Tuning an antibody against a DUF1801 protein

The target is an archaeal DUF1801 domain-containing protein: MNQGDSMKNESLLSIWIEAKEVIEPLCEGLPVLTDEPGDWRVETPSGRPFITLRIQKSHVGLYLLPMYYHPHIRPQSMDAYLKGKSTFRFVRTKPLPVDGIQDIIERARAMIGTY

The starting antibody Fv, numbered sequentially along each chain, is: VH: QVQLQQSGAELVKPGASVKLSCKASGYTFTLALIYWVKQRPGQGLEWIGEIFTSSGDTNFNEKFKSKATLTVDKSSSTAYMQLSSLTSEDSAVYYCTRLGDKIYWGQGTLVTVSA VL: DIQMTQSPASLSVSVGETVTITCRASENVYSALAWYQQKQGKSPQLLVYAASKLADGVPSRFSGSGSGTQYSLKINSLQSEDFGSYYCQHLFNGGYTFGGGTKLEIK

Backbone model:
């Protein structure tokens, strides 16, 4: 059993759990496509992607499709975590931006009837 | 279910200000965007501006930036629009609209600017 | 701001006819487009969202289509209750402007 692999997985799992605890209440009433440790996926009522929260090799990824269609909703406070147009990456060496996550999800929720 | 109840008709003098209200019910107020629309008699619809009810952040049609101020009161689930320096060009019906998983309109508020 | 050009501005037609209203955006709005019906003295009512999805309770004789910068609302077999004004609105990236409207009149 590799001790280093177990420690890394637990650290990313802790980040993933903390992020999900912030996001999940904001997704009330939306269909949940996947609900597994390290892989949580939520859709819009029309069956389009809304959120994917996944443990990746070295980070927790938050994919947010509304941000692709509505770049203007992204608060500047989240820029340090942004990868590409629609994904945030969270790593153990930076604090989880709980307030920023709450803000962007609330804004994104307002957009799910547009696409 | 989702309802947007707007304040009653206003008769005001040129140069005055007026504050219109839009009380929301039937959904989580912070998980949507409110925008306001102007319609002059016999004319089309003009988008005035929007407010994210969670953060209070606004975005305006350039035409209305110096005319309209948008605010929210989260505790009462109410959005407000203040119109300043009123002229006869401001005589119109004003709608509030909720953008979220679906789009809902208030019943409109008639503002009449008359000497 | 994205400009929305709607045509025709007015249309005089008979019950039973098929009507097409078009809306052109000055830039791509990625199917983030809504269609509304407005009866005189009433709030606009949503017909179509996301360019082609019917809102709840809207009769199947209404349909929306298009992508990119070009969108259409089609009304098959027009009914007497369909007369009124129609508007498109883009809902892409803020600045949610409307088309100029189409007044649909009987005959």
């Amino acid at each position: 059993m590799n001790q280093g692999d177990s420690m890394k997985n637990e650290s990313l799992l802790s980040i993933w759990i903390e992020a999900k605890e912030v996001i999940e209440p904001l997704c009330e009433g939306l269909p949940v496509l996947t609900d597994e440790p390290g892989d949580w996926r939520v859709e819009t009522p029309s069956g389009r992607p809304f959120i994917t929260l996944r443990i990746q090799k070295s980070h927790v990824g938050l994919y947010l499709l509304p941000m692709y269609y509505h770049p203007h909703i992204r608060p500047q406070s989240m820029d340090a975590y942004l990868k590409g147009k629609s994904t945030f990456r969270f790593v153990r060496t930076k604090p989880l931006p709980v307030d920023g996550i709450q803000d962007i999800i609330e804004r994104a929720r307002a957009m799910i009837g547009t696409y | 279910q989702v309802q947007l109840q707007q304040s009653g008709a206003e008769l005001v003098k040129p140069g005055a200000s007026v504050k219109l209200s839009c009380k929301a019910s039937g959904y989580t107020f912070t998980l949507a965007l409110i925008y306001w629309v102007k319609q002059r008699p016999g004319q089309g619809l003009e988008w005035i501006g929007e407010i994210f009810t969670s953060s209070g952040d606004t975005n305006f049609n350039e035409k209305f930036k110096s005319k309209a101020t948008l605010t929210v009161d989260k505790s009462s689930s109410t959005a407000y629009m203040q119109l300043s320096s009123l002229t006869s060009e401001d005589s119109a019906v004003y709608y509030c609209t909720r953008l979220g998983d679906k789009i809902y309109w208030g019943q409109g508020t008639l503002v009449t600017v008359s000497a | 701001d994205i400009q929305m050009t709607q045509s025709p501005a007015s249309l005089s037609v008979s019950v039973g006819e098929t009507v097409t209203i078009t809306c052109r955006a000055s830039e791509n709005v990625y199917s983030a487009l809504a269609w509304y019906q407005q009866k005189q003295g009433k709030s606009p009512q949503l017909l179509v969202y996301a360019a082609s999805k019917l809102a709840d309770g809207v009769p199947s004789r209404f349909s929306g289509s298009g992508s990119g910068t070009q969108y259409s609302l089609k009304i098959n077999s027009l009914q007497s209750e369909d007369f009124g004004s129609y508007y498109c609105q883009h809902l892409f990236n803020g600045g949610y402007t409307f088309g100029g409207g189409t007044k649909l009149e009987i005959k």

All structures and binding effects here come from computation, not measurement.

After heavy-chain S54A and light-chain L33Y, the binder is predicted to bind about as well as the starting design, which remains the incumbent. Alanine rests against the target's E106 just as serine does, so the hydroxyl seems to add little. Neither residue at light-chain 33 keeps steady contact with the target.

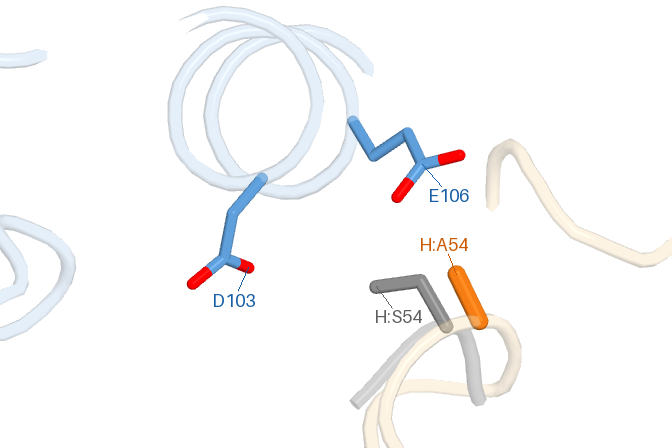
Heavy-chain S54A near the target's D103 and E106, with the old side chain gray, the new one orange and target residues blue. The close-ups each come from a single predicted structure, whose polar contacts are dashed; the text follows the consensus of the predictions, so the two can differ.

Per the model, heavy-chain L31D with light-chain Y49T probably lowers affinity, and both are dropped. L31, in CDR-H1, lies against the target's E106 and R109. Aspartate forms a salt bridge with R109 but gives up E106, perhaps because the two acids repel. Framework position 49 only grazes the target's G113 either way, though neighbouring light-chain A50 loses the target's Y115. A new salt bridge does not guarantee a net gain.

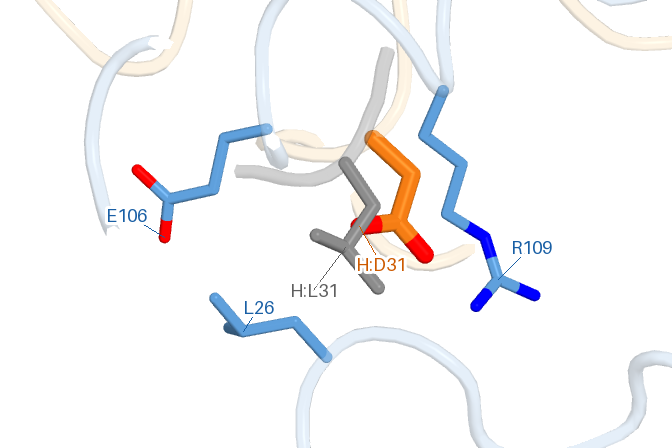
Heavy-chain L31D with the target's L26, E106 and R109.

For the variant with heavy-chain L33M, L99I and G100M plus light-chain L91I, predicted binding is far worse, and the model cannot place the antibody reliably. In the incumbent, heavy-chain L33 brushes the target's A110 and M111, both L99 and L91 touch its T114, and G100 in CDR-H3 hydrogen-bonds to its G113, backbone to backbone. Such close approach may leave no room for a side chain, but four simultaneous mutations prevent singling one out.

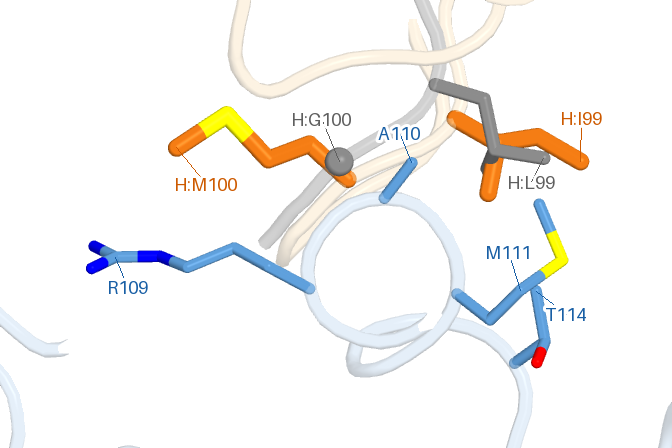
Heavy-chain G100M and L99I with the target's R109, A110, M111 and T114.

Next comes a binder carrying heavy-chain L31A, F52S and G100A with light-chain G94Y, which is expected to underperform the incumbent badly. No trustworthy pose emerges. F52, in CDR-H2, normally spreads its ring over the target's I73, R107 and M111, a surface serine is too small to cover. The variant also shortens L31, alters G100 and puts a large ring where G94 skims the target's H72.

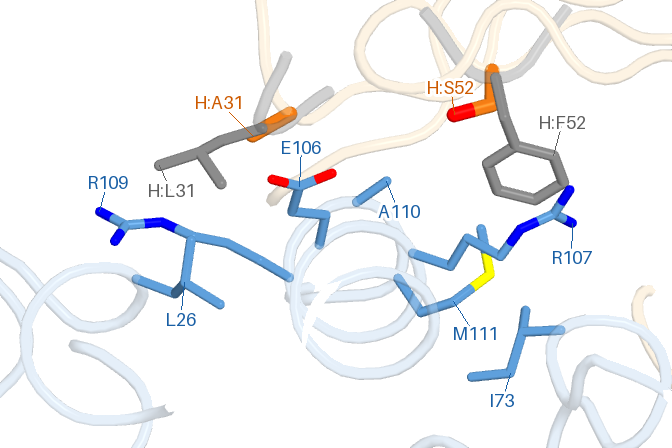
Heavy-chain L31A and F52S with the target's L26, I73, E106, R107, R109, A110 and M111.

The mutant with heavy-chain L31Y and G100L and light-chain N93L should bind much less avidly than the incumbent. Y31 reaches the target's L26 but leaves R109, and L100 loses the backbone bond to G113. N93, in CDR-L3, hydrogen-bonds to the target's H70 and H72; leucine keeps P71 and finds a backbone bond to Y69, but loses both histidines. New contacts elsewhere, including heavy-chain E50 to the target's H72, apparently cannot make up the difference.

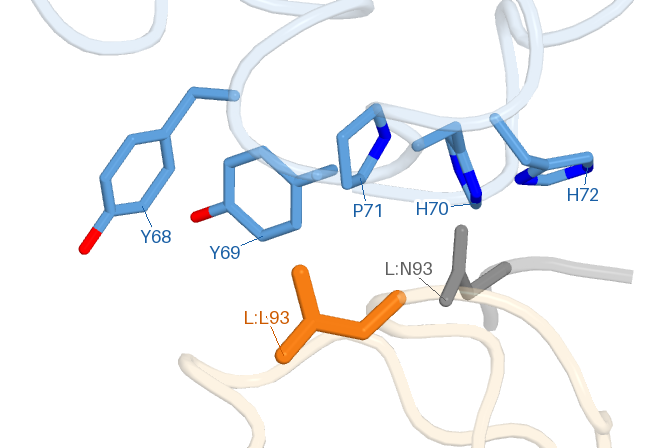
Light-chain N93L with the target's Y68, Y69, H70, P71 and H72.

After heavy-chain L99F and light-chain Y49H and L91Y, the binder shows a large predicted loss in affinity, with no dependable docking. Both leucines normally sit against the target's T114, so two aromatic rings may overcrowd that spot. Y49, which just brushes the target's G113, could also contribute.

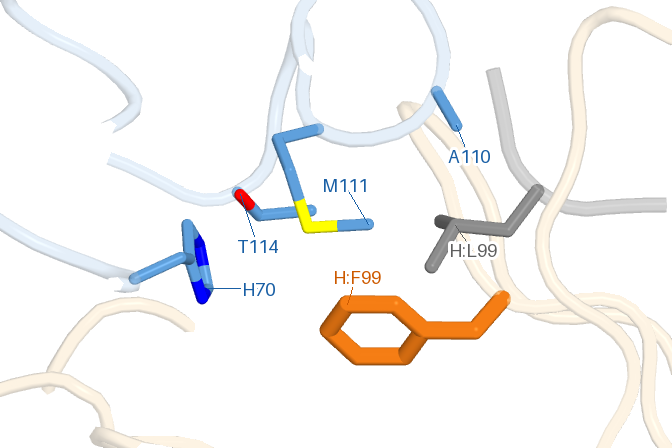
Heavy-chain L99F with the target's H70, A110, M111 and T114.

Per the model, heavy-chain L31F and S55E with light-chain F92L and Y96G probably cut affinity sharply, and the pose is unresolved. Position 31 grows bulkier, and S55's hydrogen bond to the target's R107 is put at risk. CDR-L3 also loses two rings: F92, which leans on the target's Y69, and Y96, which lightly meets H70, H72 and M111.

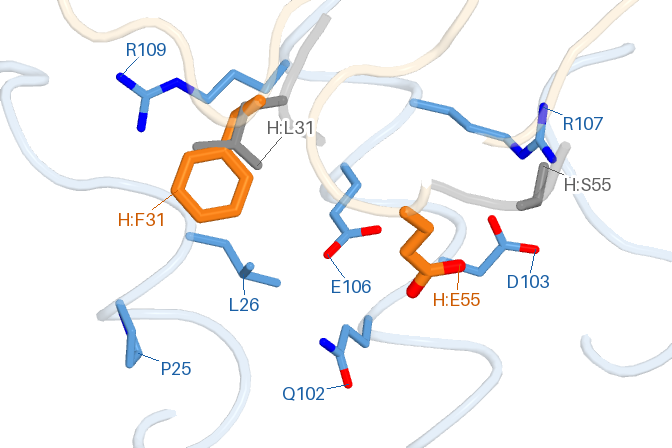
Heavy-chain L31F and S55E with the target's P25, L26, Q102, D103, E106, R107 and R109.

For the variant with heavy-chain A32L and D101I and light-chain F92I, the computed interface binds far worse and has no settled arrangement. Leucine adds bulk where A32 skirts the target's A110, isoleucine removes the charge from D101 beside its I112, and the ring against its Y69 goes again. Greasier side chains are not automatically a better fit.

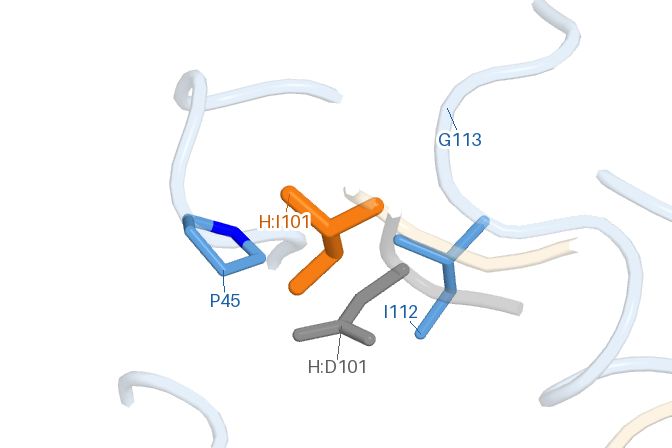
Heavy-chain D101I with the target's P45, I112 and G113.

A binder carrying heavy-chain S54N and light-chain Y96W is predicted to outperform the incumbent, and takes its place. Serine merely touches the target's E106, whereas asparagine's longer amide hydrogen-bonds to both E106 and D103. Tryptophan's broader ring turns glancing contacts with the target's H70, H72 and M111 into real packing, and light-chain N93 adds a backbone bond to Y69. Both mutations look useful, though neither is tested alone.

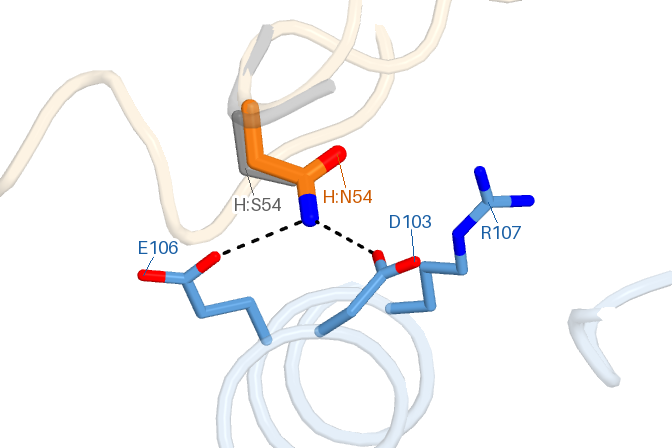
Heavy-chain S54N with the target's D103, E106 and R107.

The mutant with heavy-chain L31V and D101S and light-chain N93W should bind far less avidly than this new incumbent, and no convincing complex forms. D101 now makes a salt bridge with the target's R109, which serine cannot reproduce. Tryptophan is probably a poor substitute for compact N93 in its hydrogen-bond network along the target's Y69 to H72. Valine also reshapes the contact with the target's E106 and R109.

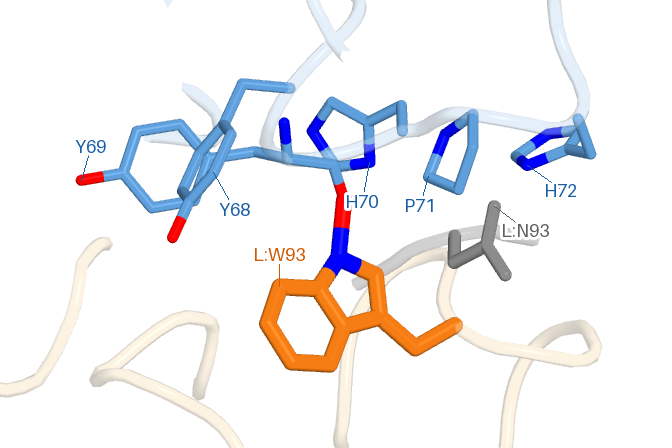
Light-chain N93W with the target's Y68, Y69, H70, P71 and H72.

After heavy-chain L31F and light-chain F92E, predicted affinity falls steeply and the pose is again uncertain. Phenylalanine may be too bulky beside the target's E106 and R109, while glutamate replaces the ring against its Y69 with a charge. Both positions have changed in earlier losing variants, so the blame cannot be divided.

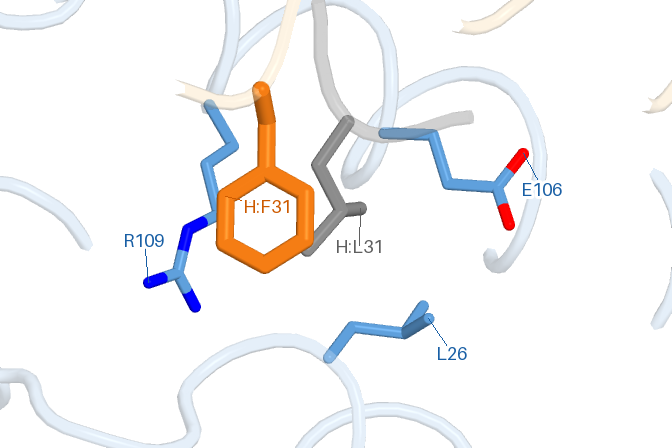
Heavy-chain L31F with the target's L26, E106 and R109.

Per the model, heavy-chain F29T and L31S with light-chain V29I and A32V probably boost affinity, and all four are carried forward. T29 reaches the target's R109, which F29 does not, while small, neutral S31 keeps both E106 and R109. In CDR-L1, valine packs against the target's Y69 and T114, where alanine by now only grazes T114; I29 makes no steady contact. Light-chain K53 and G94 gain hydrogen bonds to the target's Y115 and H72, though N54 lets go of D103 and W96 of M111. The credit belongs to the set.

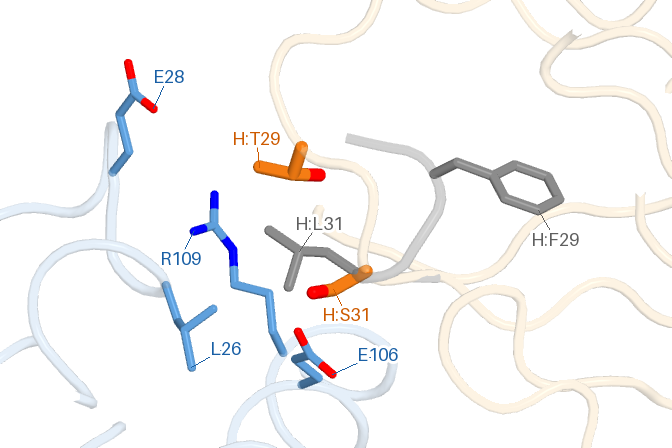
Heavy-chain L31S and F29T with the target's L26, E28, E106 and R109.

For the variant with heavy-chain G100F and I103S and light-chain Y30V and N93S, modelled binding is much worse, without a reliable pose. G100 now bonds to the backbone of both A110 and G113 on the target, a snug setting for a phenyl ring. The other mutations shrink I103 near the target's G113, remove Y30's ring from its Y68 and Y69, and shorten N93 beside its H70 to H72.

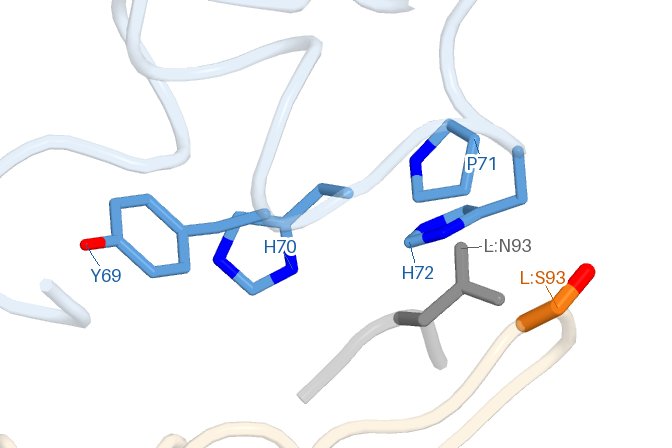
Light-chain N93S with the target's Y69, H70, P71 and H72.

With heavy-chain T53V and light-chain S31G and F92Y, the binder is expected to outperform the incumbent, and so replaces it. The contacts do little to explain why. Positions 53 and 31 have no steady target contact before or after, and Y92 sits on the target's Y69 as phenylalanine does. Heavy-chain F52 gains the target's A110 while light-chain N93 packs less against H70, so a subtle shift in the loops is possible.

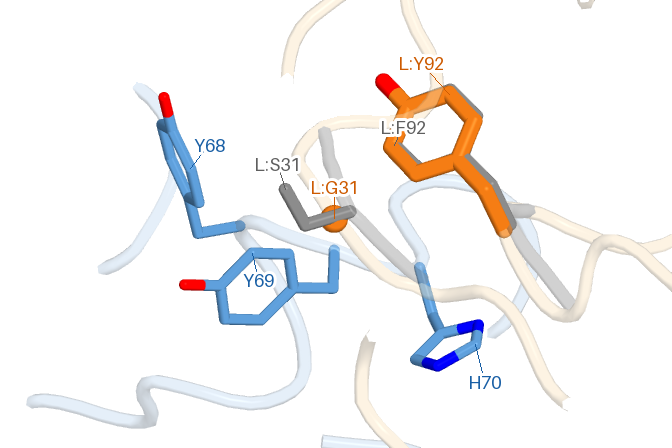
Light-chain F92Y and S31G with the target's Y68, Y69 and H70.

The heavy-chain N54E and G100Y mutant should bind much less avidly than the incumbent. Glutamate swaps a hydrogen bond to the target's E106 for a close encounter between like charges. Y100 hydrogen-bonds to the target's R109 but forfeits the backbone bonds to A110 and G113, and heavy-chain T29, F52 and D101 each lose a contact. As with leucine earlier, a side chain at 100 seems to disrupt the backbone pairing.

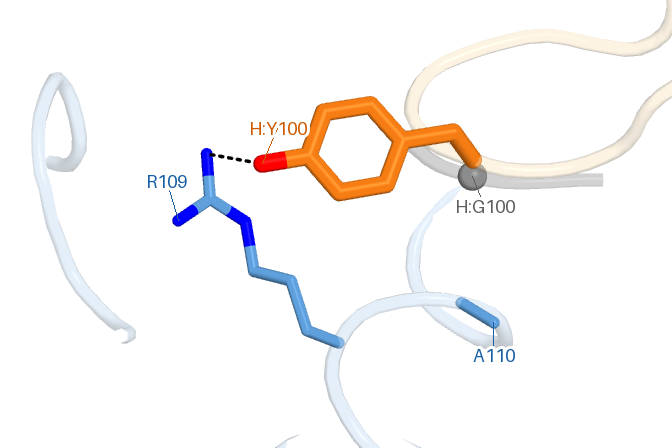
Heavy-chain G100Y with the target's R109 and A110.

After heavy-chain L33I and L99F, the binder shows a large computed loss in affinity. Locally things look richer: I33 adds the target's A110 to M111, and F99 adds M111 to T114. But heavy-chain F52 loses those same A110 and M111 contacts, and T29 loses R109. The new side chains may simply displace a better-fitting neighbour.

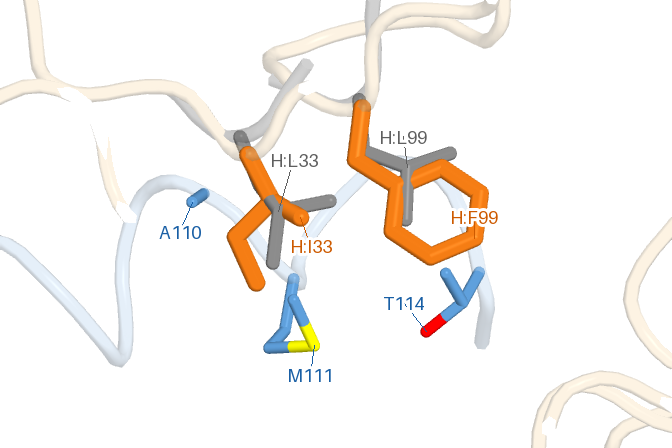
Heavy-chain L99F and L33I with the target's A110, M111 and T114.

Per the model, heavy-chain S31A with light-chain Y30H and Y92F probably leaves affinity about the same, so the incumbent stays. Alanine keeps the target's E106 and R109, histidine hydrogen-bonds to Y68 while still touching Y69, and phenylalanine holds Y69 too. Heavy-chain S55 loses its bond to the target's R107. Unless opposing effects cancel, the hydroxyls at 31 and 92 appear dispensable.

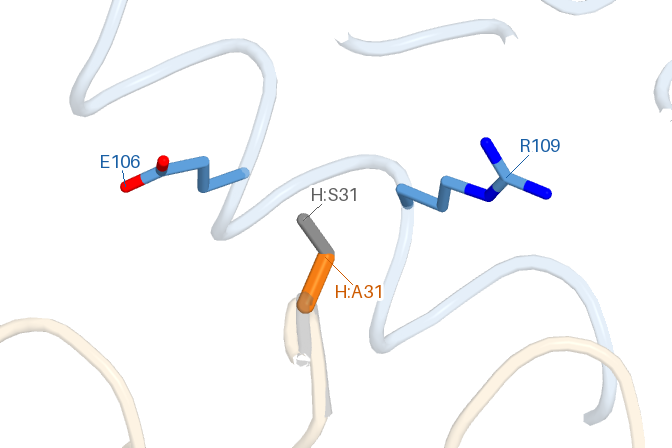
Heavy-chain S31A with the target's E106 and R109.

For the heavy-chain E50S, F52K and G100L variant, predicted binding is far worse, and the model finds no pose it trusts. E50 only brushes the target's H72, but lysine replaces the ring covering its R107, A110 and M111, bringing a positive charge toward that arginine. G100 is lost as well.

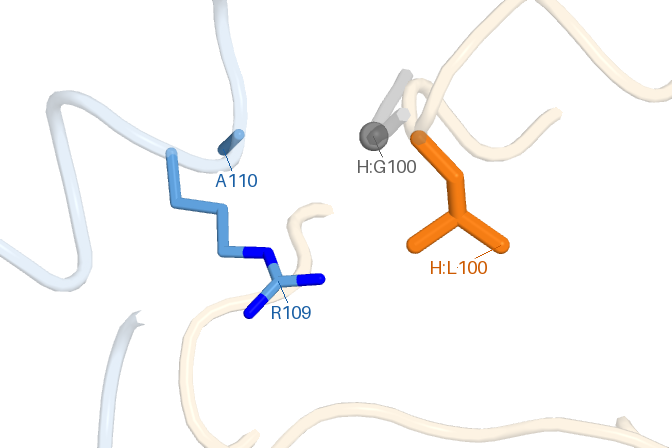
Heavy-chain G100L, laid onto the incumbent's pose, with the target's R109 and A110.

The best design overall carries heavy-chain F29T, L31S, T53V and S54N and light-chain V29I, S31G, A32V, F92Y and Y96W. It is predicted to bind far better than the start, with a confidently modelled interface.

Its sequence is: VH: QVQLQQSGAELVKPGASVKLSCKASGYTTTSALIYWVKQRPGQGLEWIGEIFVNSGDTNFNEKFKSKATLTVDKSSSTAYMQLSSLTSEDSAVYYCTRLGDKIYWGQGTLVTVSA VL: DIQMTQSPASLSVSVGETVTITCRASENIYGVLAWYQQKQGKSPQLLVYAASKLADGVPSRFSGSGSGTQYSLKINSLQSEDFGSYYCQHLYNGGWTFGGGTKLEIK

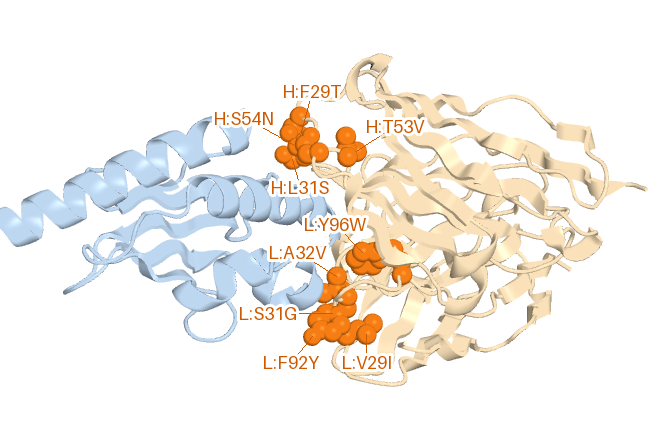
The whole final complex, with the target pale blue, the binder pale orange and side chains that differ from the start as orange spheres.

Along the target's helix from E106 to T114, the predictions favor close fit over bulk. Heavy-chain 100 should stay glycine, bonding to the backbone of A110 and G113: every variant that replaces it fares far worse, though always alongside other mutations. They also favor keeping heavy-chain F52 over R107, A110 and M111, leucines at heavy-chain 99 and light-chain 91 against T114, and the modestly larger valine at light-chain 32.

Among the target's charged residues, the predictions favor heavy-chain D57 and S55 facing R107, D101 facing R109, and a neutral hydrogen-bond donor such as asparagine at 54 facing E106. Heavy-chain 31, between E106 and R109, does well with serine or alanine.

On the target's stretch from Y68 to H72, the predictions favor rings at light-chain 30 and 92 against Y69, asparagine at 93 for its hydrogen bonds, and tryptophan at 96 over H70, H72 and M111. They discourage acids beside E106, lysine in place of heavy-chain F52, rings at heavy-chain 31, 99 or 100, and any new contact that comes at the price of backbone hydrogen bonds.